Biochemist: The target is the chemotaxis response regulator CheY from Paraglaciecola.

Target sequence: MDKMRPILVVDDVEAICTFISTVLQGNGYLQVDSASNSAEVMARVCRKDYQLILMDIKLPQVDGLELLSILHEEIPKAKIVMCSADTSEETVNLAYEIGAVGFLEKPVTPMSLLSLMERL

Starting binder: MSESESESGAAAEELERPKAKFDRWLYRFQFRIQRRLLRLIERILSDPDAGSPESKERLRDLISRLASLRTRMEEFKEEFNAVLDEEERARQ

Folding the sequences together gives this model.
Amino acid sequence: MDKMRPILVVDDVEAICTFISTVLQGNGYLQVDSASNSAEVMARVCRKDYQLILMDIKLPQVDGLELLSILHEEIPKAKIVMCSADTSEETVNLAYEIGAVGFLEKPVTPMSLLSLMERL
Amino acid sequence: MSESESESGAAAEELERPKAKFDRWLYRFQFRIQRRLLRLIERILSDPDAGSPESKERLRDLISRLASLRTRMEEFKEEFNAVLDEEERARQ
């Protein structure tokens, strides 16, 4: 991943957004934004071309899998990674079928996040 | 001089306003969800076990989601516009 290009972290829990942002920033990713709901996600992506979106499956209003469907079609250059406590094969396969390029099990750890960043 | 040429070129390639862009995205999104819900409903109705209590409950849920879809999308649009307007005011 490019350290200079923006990343969007999406989770309705502010502490999780802050944690993930802190880990990324501590590893040289200079532009990390956050969103806590689907409306904020859409507002963010209308203003910036994110290289990576880390998105919780469970979001207010429109869930993360539905939102993944929109984003994959409308901003195909952005890599989208889903985050979820539900790691069933069905859920993981559905995320990849819709267009996700990765999947992180919650709770996200610095190791799992940074290992993912290396693979992207 | 050169700035007037740059402004003219930028205006010709100017990005669409966020609200208009979102309206187009939402229209396609709503259409895609509607088609998915209709296909799921059709699959249940075509299943030999369509009369089971589980199938009836799932069908009821899908019909409810279809019936509320327009309202959900209107609410999403209102929330998006509110977020965008608030962020725009904060930048001024």
């Amino acid at each position: 991943m490019d350290k200079m290009r923006p990343i969007l972290v999406v989770d309705d829990v502010e502490a999780i957004c802050t944690f993930i942002s802190t880990v990324l920033q501590g590893n040289g990713y200079l532009q990390v934004d956050s969103a806590s709901n689907s409306a904020e996600v859409m507002a963010r992506v209308c203003r910036k071309d994110y290289q990576l979106i880390l998105m919780d499956i469970k979001l207010p209003q429109v869930d993360g899998l539905e939102l993944l469907s929109i984003l994959h079609e409308e901003i195909p250059k952005a890599k989208i990674v889903m985050c979820s406590a539900d790691t069933s094969e069905e859920t993981v396969n559905l995320a990849y079928e819709i267009g996700a390029v990765g999947f992180l099990e919650k709770p996200v750890t610095p190791m799992s996040l940074l290992s993912l960043m290396e693979r992207l | 001089m050169s700035e007037s040429e740059s402004e003219s070129g930028a205006a010709a390639e100017e990005l669409e306003r966020p609200k208009a862009k979102f309206d187009r995205w939402l229209y396609r999104f709503q259409f895609r969800i509607q088609r998915r819900l209709l296909r799921l409903i059709e699959r249940i109705l075509s299943d030999p076990d369509a009369g089971s209590p589980e199938s009836k409950e799932r069908l009821r849920d899908l019909i409810s989601r279809l019936a509320s879809l327009r309202t959900r999308m209107e609410e999403f649009k209102e929330e998006f516009n509110a977020v965008l307007d608030e962020e725009e005011r904060a930048r001024q």

Every change in binding discussed here, like every structure, comes from computation rather than measurement.

In the binder's second helix, Lys21 rests against the target's Cys46. Is the prediction a gain, a loss or no change from Lys21Glu?

Structural biologist: A large loss. The variant has no reliable placement on the target, so its contacts can't be read. Glutamate reverses the charge and shortens the side chain, and either could spoil the fit beside Cys46.

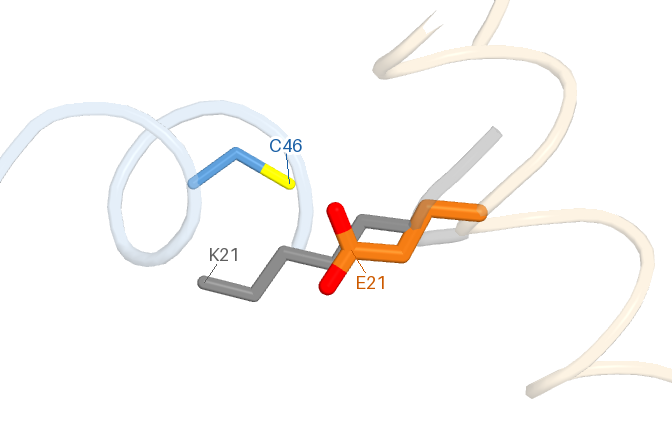
Lys21Glu beside the target's Cys46, with the old side chain gray, the new one orange and target residues blue. Throughout, dashed lines are the polar contacts of just the one model drawn; only those that persist from model to model count as bonds in the text.

Biochemist: Glu79, in the binder's third helix, touches and hydrogen-bonds to Gln61 in a target loop. Quick sanity check on Glu79Arg: predicted gain, loss or wash?

Structural biologist: Wash, so the parent sequence stands. Arginine still touches Gln61, without the hydrogen bond. Elsewhere, binder Ile33 meets target Glu66, and binder Arg65 pairs with target Asp63. Either these compensate or the lost bond matters little.

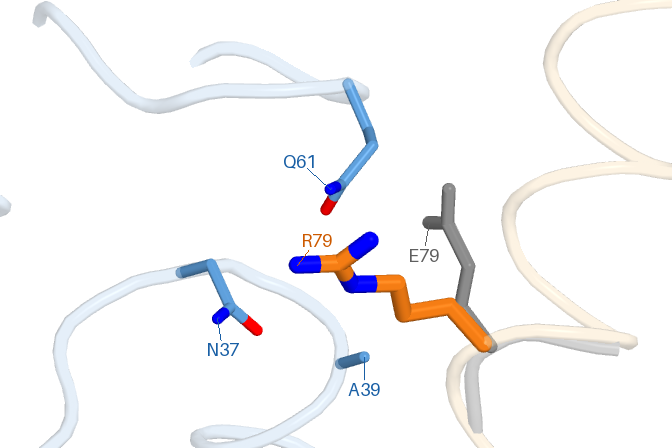
Glu79Arg with the target's Asn37, Ala39 and Gln61.

Biochemist: Next door, Phe80 lies against the target's Met42, Ala43 and Cys46. Is predicted binding diminished in the Phe80Met variant?

Structural biologist: Yes, diminished, and the binder's position becomes uncertain. Methionine is also hydrophobic, but its flexible chain may fit this helical surface less securely.

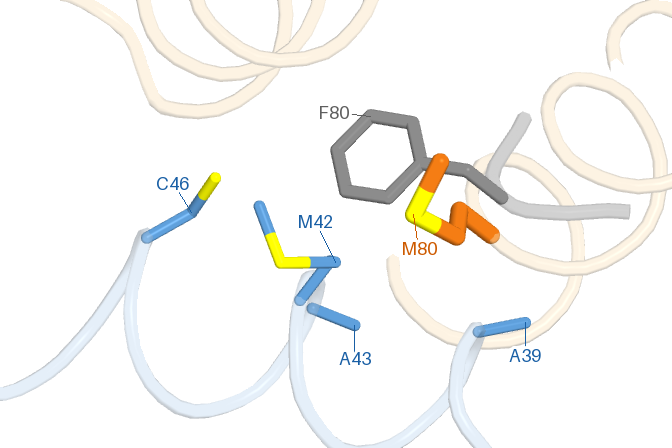
Phe80Met with the target's Ala39, Met42, Ala43 and Cys46.

Biochemist: One turn along, Leu84 only grazes the target's Arg47. Gain, loss or no change expected from Leu84Gln?

Structural biologist: No real change, and leucine stays. Glutamine brushes the target's Ala43 and Arg47, while binder Pro18 gains contact with Arg47. Such a lightly engaged position probably has little need of a hydrophobic side chain.

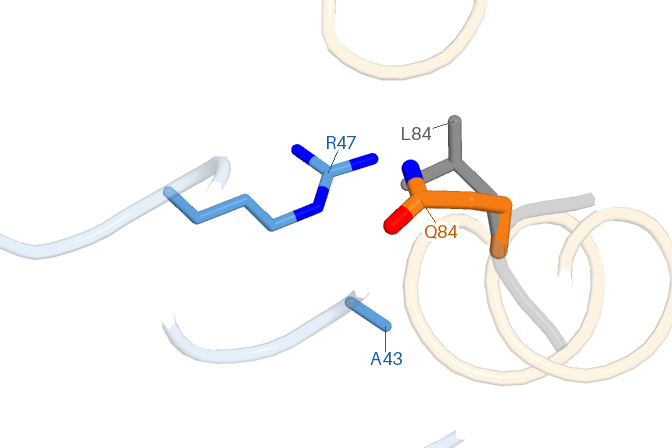
Leu84Gln near the target's Ala43 and Arg47.

Biochemist: In the second helix, Phe29 sits against the target's Val62, Glu66 and Ile70. Quick check on Phe29Tyr: does it compute as a gain, a loss or a wash?

Structural biologist: A large gain, and this becomes the parent sequence. Tyrosine gives up Val62 but stays against Glu66 and Ile70, adding a hydrogen bond to Glu66. A ring tipped with a hydroxyl likely suits a spot where a hydrophobic side chain adjoins a carboxylate.

Other contacts shift too. Binder Lys21 and Arg32 gain hydrogen bonds to the target backbone at Cys46 and Ser69, respectively. Arg32 loses its salt bridge to target Glu73, and binder Phe76 leaves target Ala39.

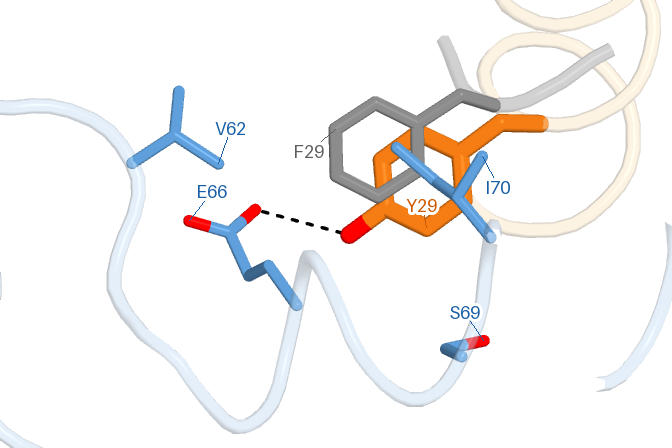
Phe29Tyr with the target's Val62, Glu66, Ser69 and Ile70.

Biochemist: On the same helix, Phe22 contacts the target's Met42. With Tyr29 now in place, is modelled binding diminished by Phe22Val?

Structural biologist: Yes, greatly, and no dependable binding arrangement emerges. Valine is probably too short to reach Met42 as the ring does, and it is also less comfortable in a helix.

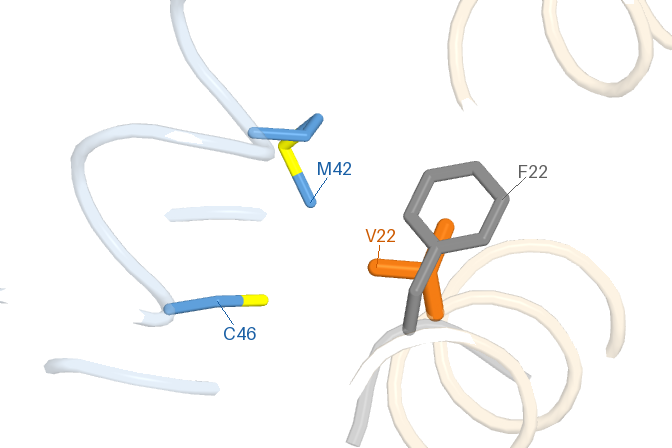
Phe22Val near the target's Met42 and Cys46.

Biochemist: Phe76, in the third helix, nestles among the target's Ser38, Met42, Val62 and Leu67. Predicted gain, loss or no change from Phe76Pro?

Structural biologist: A large loss, with no trustworthy placement. Proline removes the ring from a mostly hydrophobic pocket and lacks the backbone NH that a helix uses for hydrogen bonding. Both could contribute.

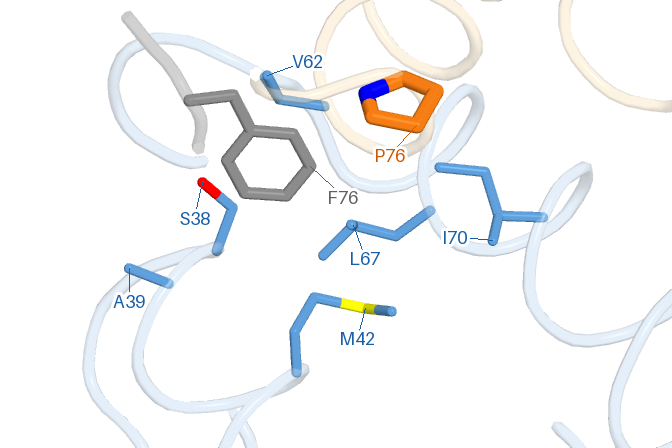
Phe76Pro, laid onto the parent's pose, with the target's Ser38, Ala39, Met42, Val62, Leu67 and Ile70.

Biochemist: A turn earlier, Arg72 forms a salt bridge with the target's Glu66. Sanity check on Arg72Asn: expected gain, loss or wash?

Structural biologist: A large loss. Asparagine, short and neutral, makes no lasting contact with the target. The backbone hydrogen bonds from binder Lys21 and Arg32 also disappear, as does binder Trp25's contact with target Ile75. New contacts, including a salt bridge from binder Glu14 to target Arg47, don't compensate. The pairing with Glu66 seems to help hold the wider interface in position.

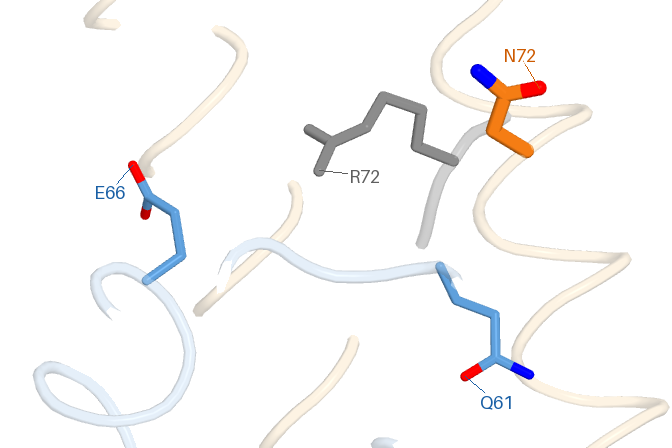
Arg72Asn near the target's Gln61 and Glu66.

Biochemist: Back to Phe76, in its pocket of target Ser38, Met42, Val62 and Leu67. Is predicted binding diminished in the Phe76Ser variant?

Structural biologist: Yes, severely, and again the binder's placement is unresolved. Serine disrupts a helix less than proline does, so the shared problem is probably the missing ring. A small polar group would leave the pocket unfilled.

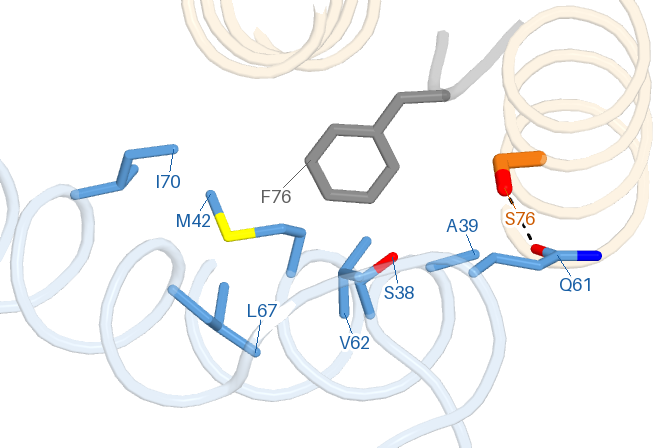
Phe76Ser with the target's Ser38, Ala39, Met42, Gln61, Val62, Leu67 and Ile70.

Biochemist: In the current parent, Lys21 both touches the target's Cys46 and hydrogen-bonds to its backbone. Gain, loss or no change predicted from Lys21Tyr?

Structural biologist: A large loss, without a credible bound arrangement. Tyrosine is neutral, so acquiring a negative charge can't be the only way to upset this position. Lysine's slender chain and positive tip probably suit the backbone carbonyl near the end of that target helix, and neither replacement offers them.

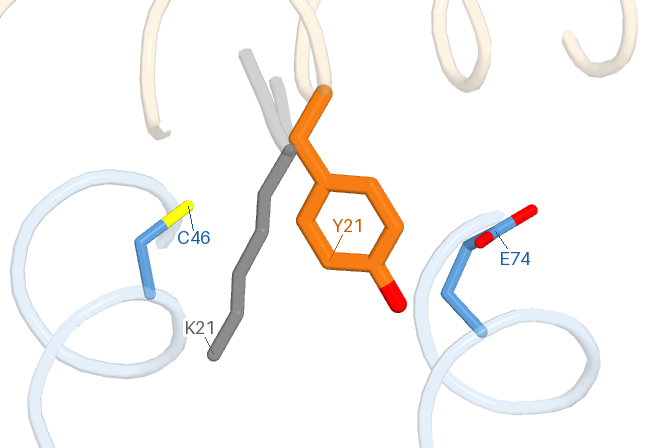
Lys21Tyr near the target's Cys46 and Glu74.

Biochemist: Take Phe80 again, against target Met42, Ala43 and Cys46. Quick check on Phe80Ser: modelled gain, loss or wash?

Structural biologist: A large loss. Serine touches only the target's Ala39. Binder Pro18, Phe76 and Val83 pick up contacts, but Tyr29 loses its hydrogen bond to target Glu66, and Arg32 its bond to the Ser69 backbone. Serine likely offers too little nonpolar surface to cover Met42.

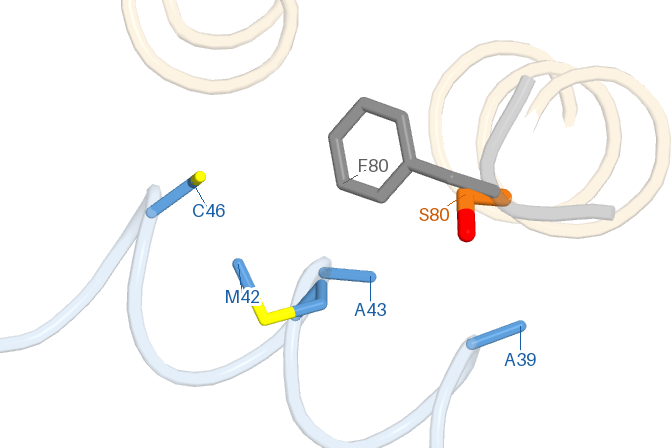
Phe80Ser with the target's Ala39, Met42, Ala43 and Cys46.

Biochemist: Starting from that same phenylalanine and its three contacts, is predicted binding diminished in the Phe80Val variant?

Structural biologist: No, it is enhanced, and Val80 joins Tyr29 in the parent sequence. Valine contacts the target's Ala39 and Met42. Binder Val83 now reaches target Ala43, Pro18 meets target Arg47, and the backbone of Leu84 hydrogen-bonds to that arginine. A compact, branched hydrophobe may let the helix settle more snugly while still covering Met42. That would fit serine being too small and polar, and methionine too long and flexible.

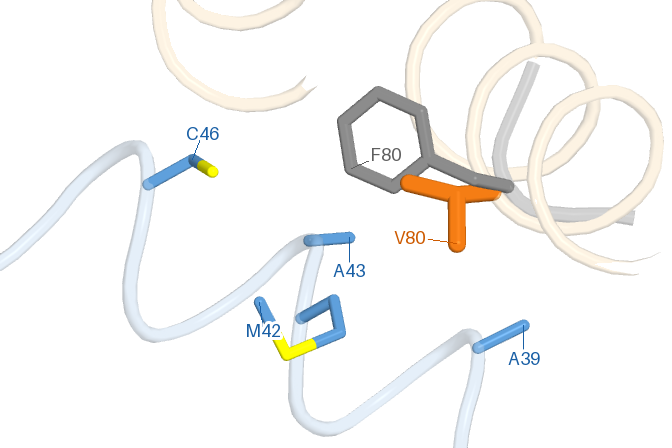
Phe80Val with the target's Ala39, Met42, Ala43 and Cys46.

Biochemist: Arg28, in the second helix, makes a salt bridge with the target's Glu74. Expected gain, loss or no change from Arg28Asn?

Structural biologist: Essentially no change, so arginine remains. Asparagine hydrogen-bonds to the same glutamate. A neutral polar partner apparently suffices here, whereas the same swap at binder position 72 loses its contact altogether.

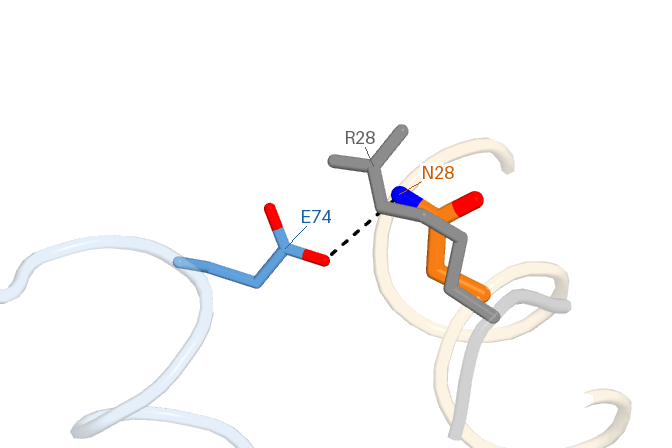
Arg28Asn beside the target's Glu74.

Biochemist: In this parent, Glu79 simply leans against the target's Gln61. Sanity check on Glu79Asp: predicted gain, loss or wash?

Structural biologist: Wash, and glutamate is kept. Aspartate forms a hydrogen bond to Gln61, with no evident benefit. Since arginine is tolerated too, neither charge nor length seems to matter much here.

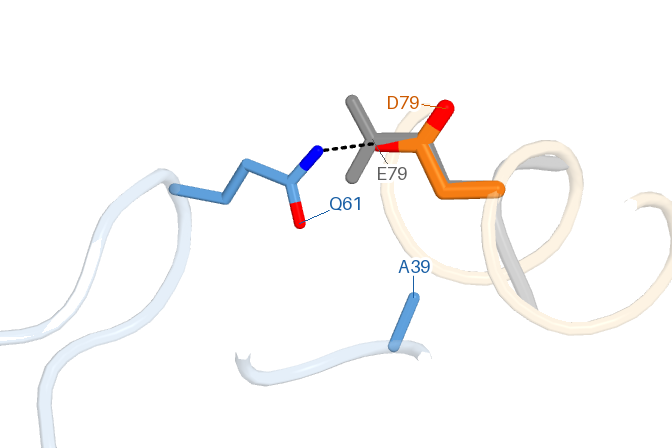
Glu79Asp near the target's Ala39 and Gln61.

Biochemist: Tyr29 lies against the target's Glu66 and Ile70 and hydrogen-bonds to Glu66. Is computed binding diminished in the Tyr29Glu variant?

Structural biologist: Yes, diminished. The new glutamate keeps only the Ile70 contact. Binder Arg32 loses a hydrogen bond to target Ser69 and gains a salt bridge to target Glu74, while binder Phe22 picks up target Cys46. Removing the ring and placing an acid near Glu66 probably both hurt.

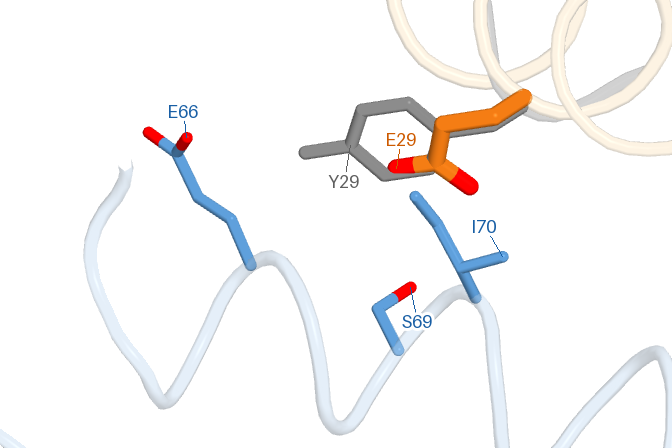
Tyr29Glu with the target's Glu66, Ser69 and Ile70.

Biochemist: Phe76 still sits among target Ser38, Met42, Val62 and Leu67. Gain, loss or no change predicted from Phe76Leu?

Structural biologist: A large loss. Leucine only skims the target's Ser38, Ala39 and Val62, losing Met42 and Leu67. New contacts from binder Pro18 and Phe22 to target Cys46 don't rescue it. Leucine is hydrophobic and favors helices, so the pocket seems to need the ring's size and shape.

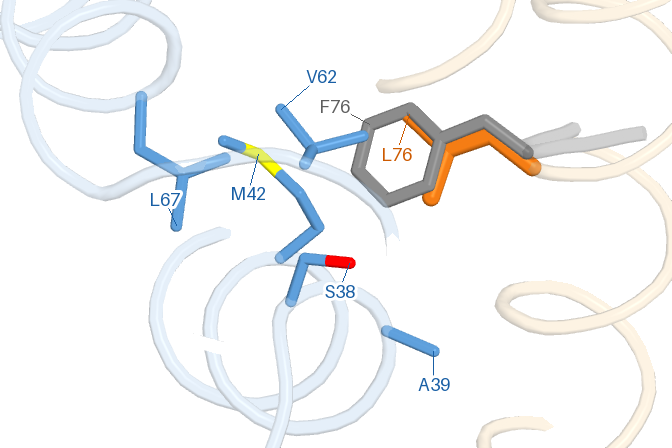
Phe76Leu with the target's Ser38, Ala39, Met42, Val62 and Leu67.

Biochemist: Late in the third helix, Glu87 forms salt bridges with the target's Arg44 and Arg47. Quick check on Glu87Gln: expected gain, loss or wash?

Structural biologist: Wash, so the parent sequence is unchanged. Glutamine keeps a hydrogen bond to Arg47, though both salt bridges go and binder Leu84 no longer rests against Arg47. These charge pairs may add little because they lie at the interface's edge, and binder Glu88 still pairs with Arg47.

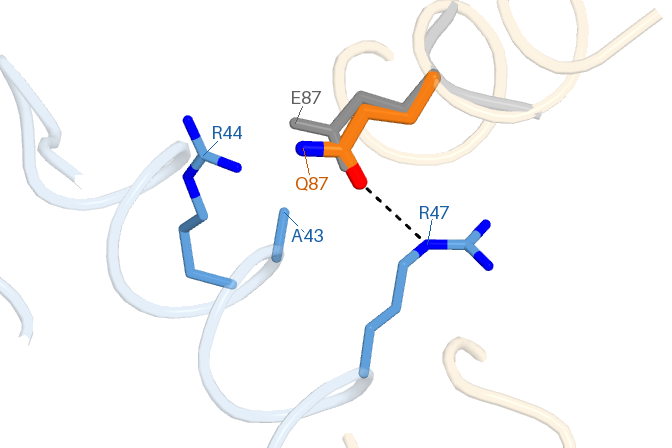
Glu87Gln with the target's Ala43, Arg44 and Arg47.

Biochemist: Which design comes out best overall?

Structural biologist: The Phe29Tyr/Phe80Val variant. It is predicted to bind far better than the starting binder, and its interface is modelled with confidence.

Final sequence: MSESESESGAAAEELERPKAKFDRWLYRYQFRIQRRLLRLIERILSDPDAGSPESKERLRDLISRLASLRTRMEEFKEEVNAVLDEEERARQ

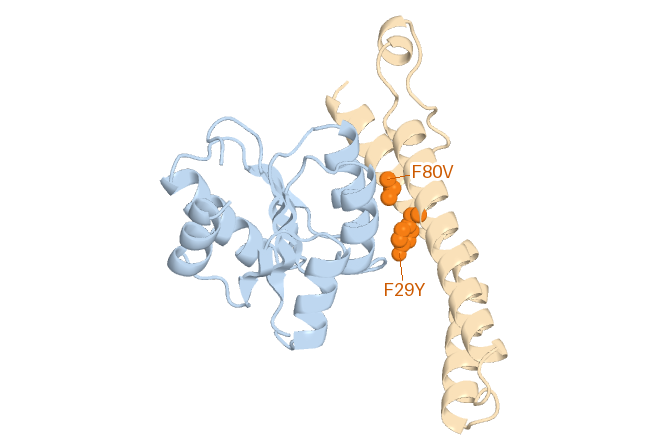
The final complex, with the target pale blue, the binder pale orange and the side chains that differ from the start as orange spheres.

Biochemist: So what does this target want from a binder?

Structural biologist: The predictions favor a hydrophobic center fitted around the target's Met42. That means aromatic rings at binder positions 22 and 76, and a compact valine at 80. Binder Trp25 also spans the target's Met42, Val45, Cys46, Glu74 and Ile75, although no swap tests its importance.

Around that center, they favor tyrosine at 29 and arginine at 72, both engaging target Glu66, and lysine at 21 for the backbone of target Cys46. Binder positions 28, 79, 84 and 87 tolerate the polar replacements tried, with no predicted gain.

They argue against shrinking the rings at 22 or 76, serine or methionine at 80, an acid at 29, and giving up Lys21 or Arg72. A salt bridge or hydrogen bond in a model doesn't by itself show that a position matters, since what each is worth appears to depend on where it sits.